Engineer: I'm looking at a minibinder, 64 residues long, against the DUF4347 domain-containing protein from Spirosoma. Here are the two chains.
Target: MPQYVHVFDMTDSNLGSDRRQRVRNSGNANGIVPVIIEMYGMCNGIGQMVSDIQQRVASGQMRLLAIWGHGWSGGQLIAAGGDAQMGVNEGGAMWAHNLEQYRPSLQQLRPLFTANGRVELRGCQVASGEAGENFMIALARIVNKPVYAATDIQGGQAGLSWNPDQLWNGPLVVANPDGSLACSLYTSLAN
Starting design: MTRREKFEESFRQAMRDLVDNFLKEVEKLRESGGSESDYEEAYRIFIEQFKALLRLYIRFIKNN
How does the binder sit before any swap?

Analyst: Two of its helices do the work. On helix 1, binder K6 pairs its charge with target D178, S10 hydrogen-bonds to the backbone of target C183, and F7 and F11 rest on the strand residues around target L181 to C183. Further along, L18 meets target L185, while N21, F22 and E25 lie against target W162. On helix 2, I45 and F46 also touch W162, A52, L53 and L56 cover target P171, and R59 forms a salt bridge with target E133. Structures and outcomes alike are computed here, not measured at the bench, so real binding remains unknown.

Engineer: Start near the end of helix 2, then. N63 only grazes target E133. What does N63R do?

Analyst: It is predicted to improve binding, so R63 joins the incumbent. The new side chain packs against target E133, forms a salt bridge with it and hydrogen-bonds to target N134. Binder R59 also packs on E133 now. The likely reason is charge: a long, positive side chain suits an acidic residue better than a short, neutral one.

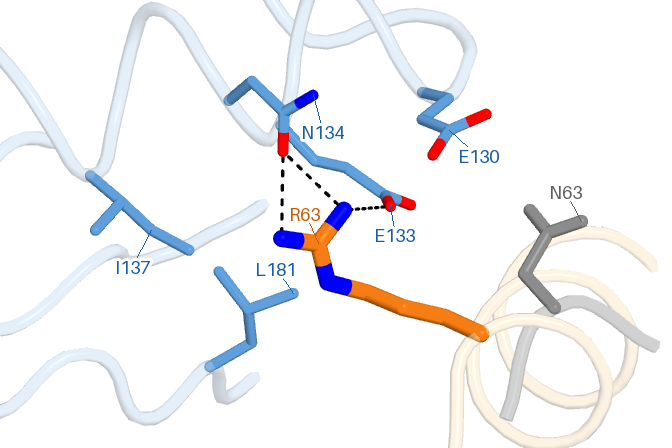
Close-up of N63R, with the old side chain gray, the new one orange and the target's residues, including E133 and N134, blue. Only one of the repeated predictions is pictured each time, with dashes for its possible hydrogen bonds; the text counts only contacts that most of the models share.

Engineer: Next is a pair in the middle of helix 1, S10E with A14V. S10 touches target A182 and bonds to the C183 backbone; A14 lies lightly against target C183, S184 and L185.

Analyst: The modelled interface deteriorates sharply, and the incumbent stays. E10 keeps only a faint touch on target A182 and loses the hydrogen bond, while V14 actually packs more firmly on target C183 and L185. At the helix's start, binder R3 also loses its packing on target G179 and S180. A larger, charged side chain probably fits poorly at position 10, but the pair can't be separated.

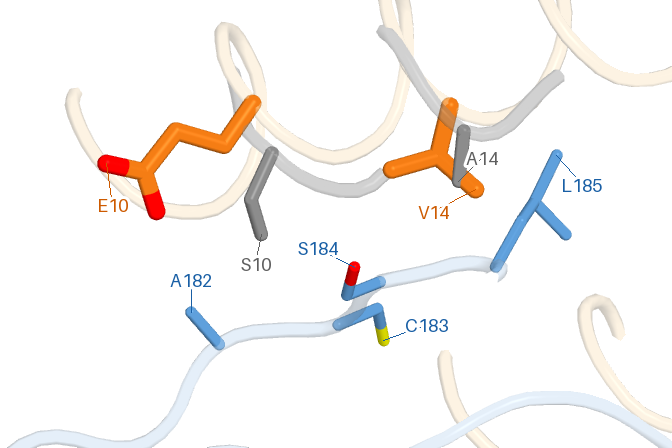
Close-up of S10E and A14V beside target A182, C183, S184 and L185.

Engineer: What about three swaps at once: L18R on helix 1, with A42L and F46M on helix 2? L18 packs on target L185, and the other two sit lightly by target W162.

Analyst: Strongly disfavored by the calculation; the incumbent is unchanged. R18 still packs on target L185, and L42 gains packing on W162, but M46 has no steady contact with the target. Farther off, binder R63 loses its hydrogen bond to target N134. Losing an aromatic ring near W162 may hurt, though nothing here isolates any one of the three.

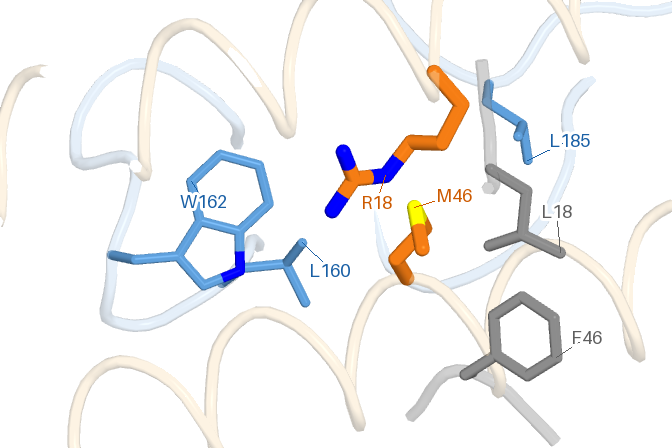
Close-up of L18R and F46M near target L160, W162 and L185.

Engineer: Now R3T and E25V on helix 1, plus R59M on helix 2. In the incumbent, R3 bonds to the backbone of target D178 and packs on G179 and S180, E25 lies on W162, and R59 holds E133.

Analyst: This design is expected to reduce affinity by a wide margin, and it isn't kept. T3 and M59 both lose steady contact with the target, and the salt bridge from position 59 to target E133 goes with them. V25 still packs on W162. The loss of two positive side chains near acidic target residues is a plausible cause, but the swaps came together.

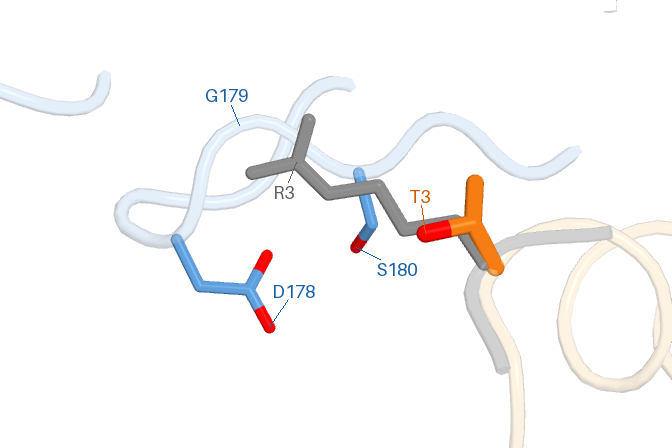
Close-up of R3T by target D178, G179 and S180.

Engineer: A single swap this time, A14S. It's a small change where helix 1 passes target C183, S184 and L185.

Analyst: Predicted affinity is lower, so A14 remains. Oddly, S14 gains a hydrogen bond to the backbone of target C183, and binder L56 gains packing on target P171. The contacts don't explain the loss. What they do show is that an added hydrogen bond is no guarantee of a better predicted interface.

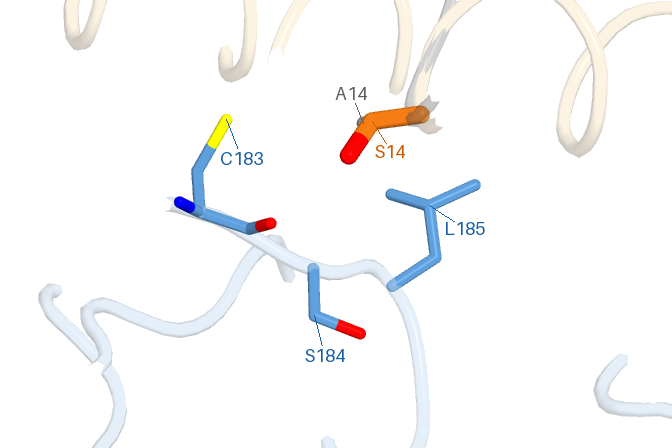
Close-up of A14S by target C183, S184 and L185.

Engineer: Then the far part of helix 1, where N21 and E25 both pack on target W162. The swaps are N21E and E25R.

Analyst: The pair is favored by the calculation and becomes the new incumbent. E21 hydrogen-bonds to target W162 and Y186 and packs on Y186, while R25 keeps its place against W162. R59 loses some packing on target E133, yet the sum still comes out ahead. Glutamate's longer, charged side chain probably serves these polar partners better than asparagine did, though the share owed to R25 is unknown.

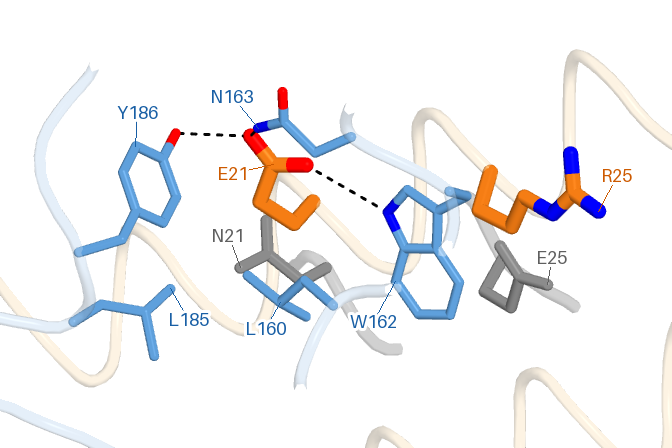
Close-up of N21E and E25R around target L160, W162, N163, L185 and Y186.

Engineer: On helix 2, A52 packs on target P171. Does A52T change anything?

Analyst: Binding is predicted to stay about level, so the incumbent keeps A52. T52 packs on the same proline. Elsewhere, binder L18, E21 and F22 gain packing on target W162, but E21 loses its hydrogen bond there. The modest increase in size seems to be tolerated, without a net gain.

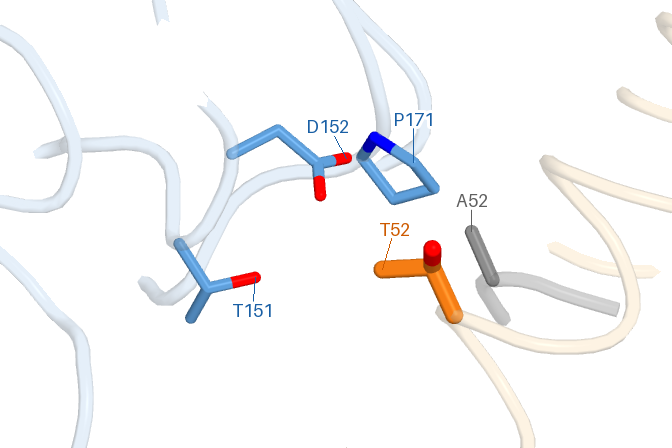
Close-up of A52T near target T151, D152 and P171.

Engineer: Three on helix 1 now: R3K, K6Y and R25K. That keeps the charge at 3 and 25 but removes it at 6, where K6 pairs with target D178.

Analyst: No real change is expected, and the incumbent stands. K3 still bonds to the D178 backbone and packs on S180, and K25 still lies on W162. Y6 gives up the salt bridge but hydrogen-bonds to target N176 and packs on S180, L181 and A182. A broad aromatic side chain may be making up for the lost charge.

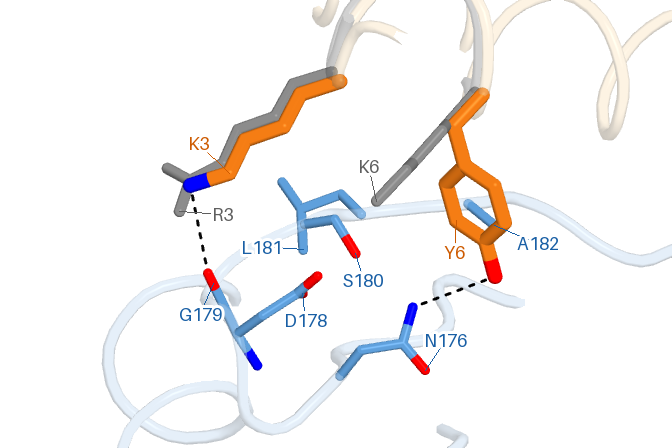
Close-up of R3K and K6Y by target N176, D178, G179, S180, L181 and A182.

Engineer: Suppose R3K comes back in different company, with F22Y on helix 1 and E48K on helix 2. F22 only grazes W162 in the incumbent, and E48 has no steady contact.

Analyst: The modelled interface improves, and all three swaps are carried forward. K3 packs on target G179 and S180 but no longer bonds to the D178 backbone. Y22 still only grazes W162, and K48 comes lightly against target N169. Binder E21 gains packing on target L160, and R59 regains its packing on E130 and E133. The direct changes are small, so the contacts don't show which swap matters.

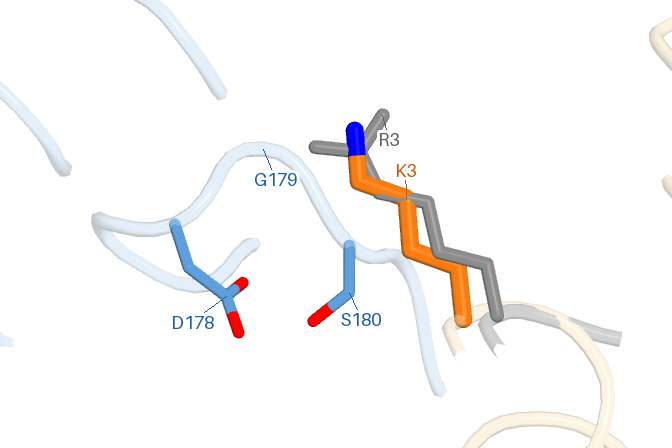
Close-up of R3K by target D178, G179 and S180.

Engineer: With Y22 in the incumbent, consider D17N and Y22A, both on helix 1. D17 packs on target L185.

Analyst: Binding is predicted to be badly impaired, and neither swap is kept. N17 only brushes target L185 and Y186. A22 does pack on W162, as do binder L18 and F46, but E21 loses its hydrogen bond to W162 and its packing on L160. The smaller side chain at 22 may let the neighborhood shift, though N17 could be equally to blame.

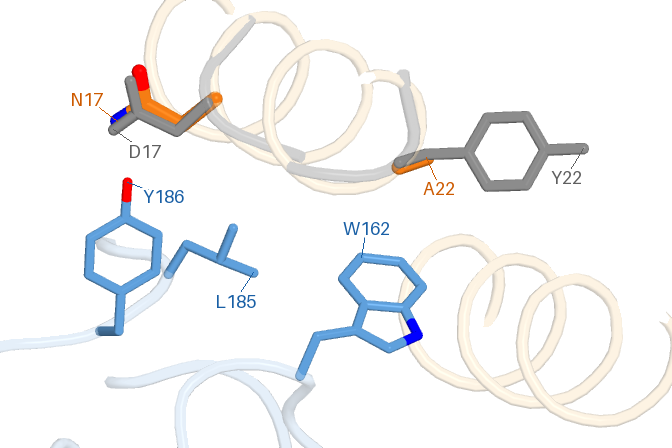
Close-up of D17N and Y22A near target W162, L185 and Y186.

Engineer: Another trio: K3R and S10N on helix 1, with E41M on helix 2, where E41 grazes target S161.

Analyst: Predicted affinity is much lower, and the incumbent holds. R3 gains a salt bridge with target D178, but binder K6 loses its own. N10 keeps packing on A182 without the hydrogen bond to C183, F7 loses packing on L181 and A182, and M41 has no steady contact. One salt bridge replacing another offers little net gain, and the blame can't be divided among the three.

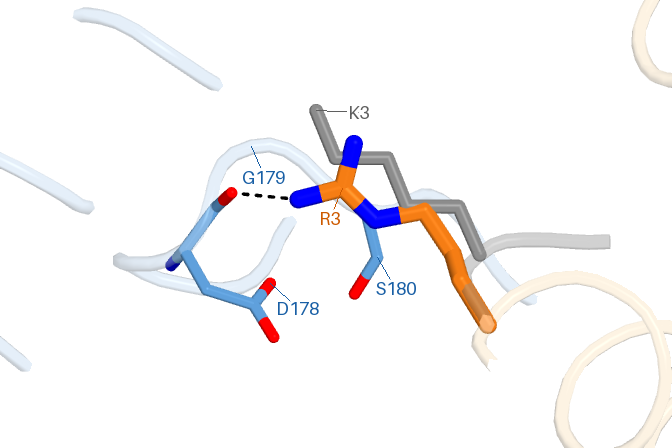
Close-up of K3R by target D178, G179 and S180.

Engineer: S10 has only been changed alongside other positions so far. What happens with S10I alone?

Analyst: The calculation disfavors it heavily, and S10 stays. The model no longer settles on a trustworthy placement for the binder, so there are no new contacts to interpret. Isoleucine is bulkier than serine, and its side chain can't hydrogen-bond to the C183 backbone; either could be the reason.

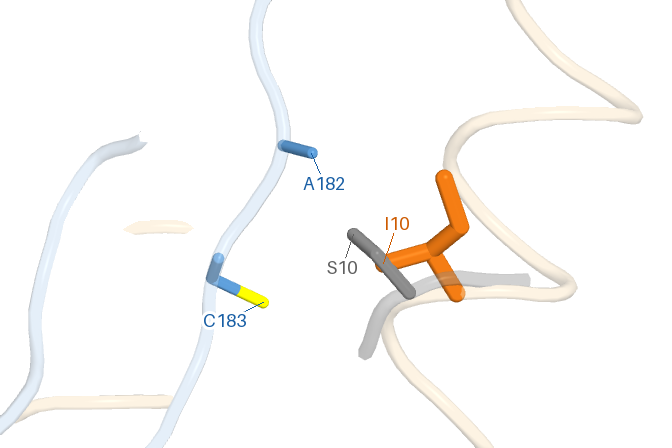
Close-up of S10I by target A182 and C183.

Engineer: And E21D? The charge stays, but the side chain is shorter.

Analyst: The swap is predicted to impair binding, so E21 is retained. D21 merely skims target W162, L185 and Y186, where E21 packs on L160 and Y186 and hydrogen-bonds to W162 and Y186. Binder Q49 also loses packing on target G159. Negative charge alone seems insufficient; reach appears to count.

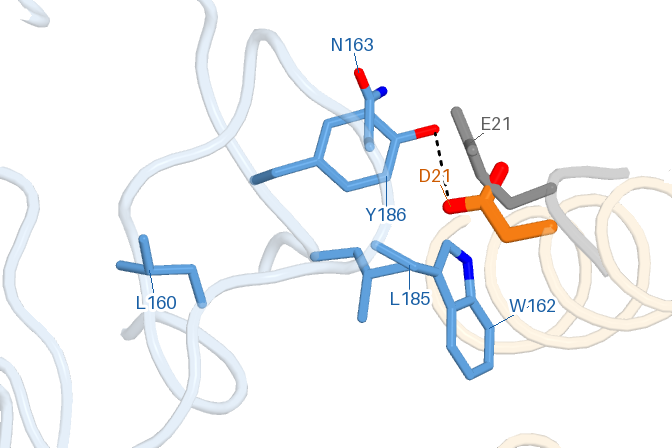
Close-up of E21D among target L160, W162, N163, L185 and Y186.

Engineer: Then try grease there instead: E21L, together with Q49N on helix 2. Q49 packs on target G159 and bonds to its backbone.

Analyst: Predicted affinity is lower again, and the incumbent is kept. L21 packs well on target W162, L185 and Y186 but has no hydrogen bonds to offer. N49 leaves G159 and only skims G170, P171 and L185. Lost polar contacts probably outweigh the added packing, though the two positions aren't separated.

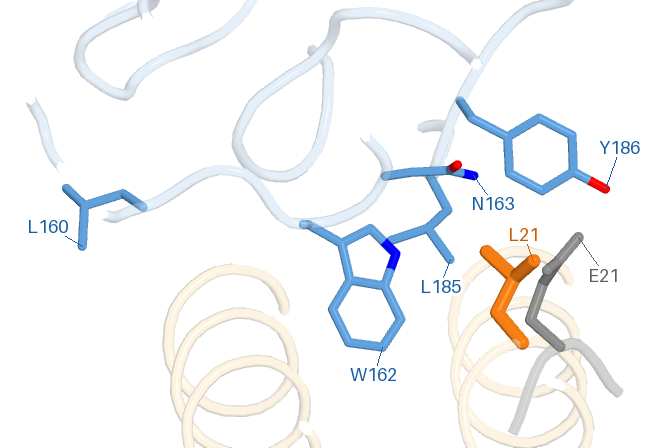
Close-up of E21L among target L160, W162, N163, L185 and Y186.

Engineer: K6Y, on its own this time. K6 now has both the salt bridge with D178 and a hydrogen bond to target S180.

Analyst: The prediction is essentially a tie, so K6 remains. Y6 again trades the charge pair for a hydrogen bond to target N176 and packing on S180, L181 and A182. This patch seems to accept either a positive or an aromatic side chain.

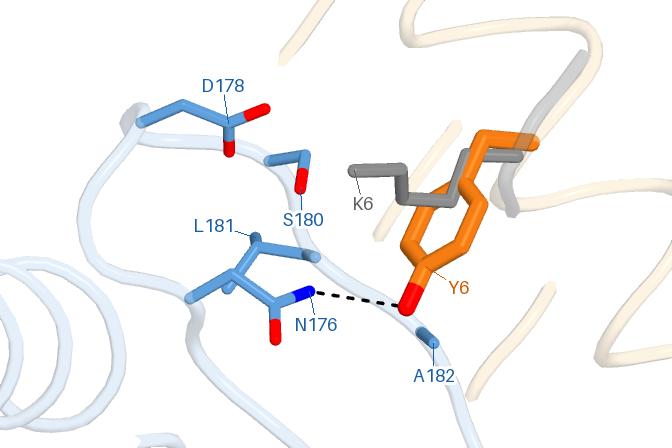
Close-up of K6Y by target N176, D178, S180, L181 and A182.

Engineer: So which design comes out on top?

Analyst: The incumbent with R3K, N21E, F22Y, E25R, E48K and N63R, which is predicted to bind far better than the start.
Final design: MTKREKFEESFRQAMRDLVDEYLKRVEKLRESGGSESDYEEAYRIFIKQFKALLRLYIRFIKRN

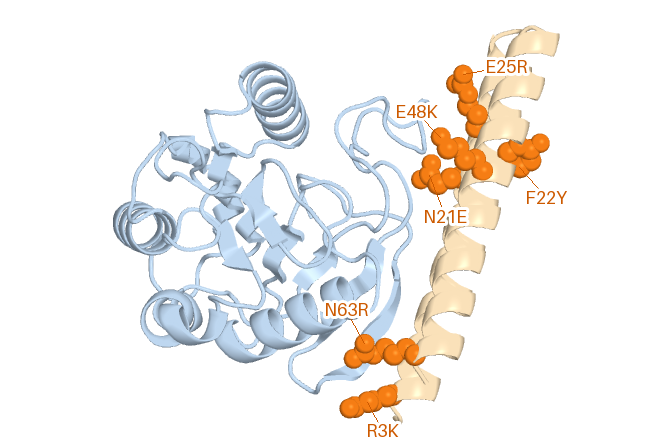
The whole final complex, target pale blue and binder pale orange, with side chains that differ from the start as orange spheres.

Engineer: What does this target want from a binder?

Analyst: The predictions favor a small serine at position 10, bonded to the C183 backbone; every replacement fares far worse, and isoleucine does so alone. Alanine suits position 14, since serine alone is worse. Position 21 favors glutamate: aspartate is too short, and leucine, tested with Q49N, also loses ground. Near target E133 and N134, arginine at 63 helps by itself, and R59 is best kept, although its loss was tested only in a trio. By D178, position 6 accepts lysine or tyrosine, and lysine works at 3, though its own effect isn't isolated. Position 52 can be alanine or threonine against P171. Keeping L18, F46 and D17 is the cautious choice, as swaps there appear only in combinations that fare far worse. Above all, avoid bulk or charge at position 10, and don't assume that extra packing or one new hydrogen bond will raise predicted affinity.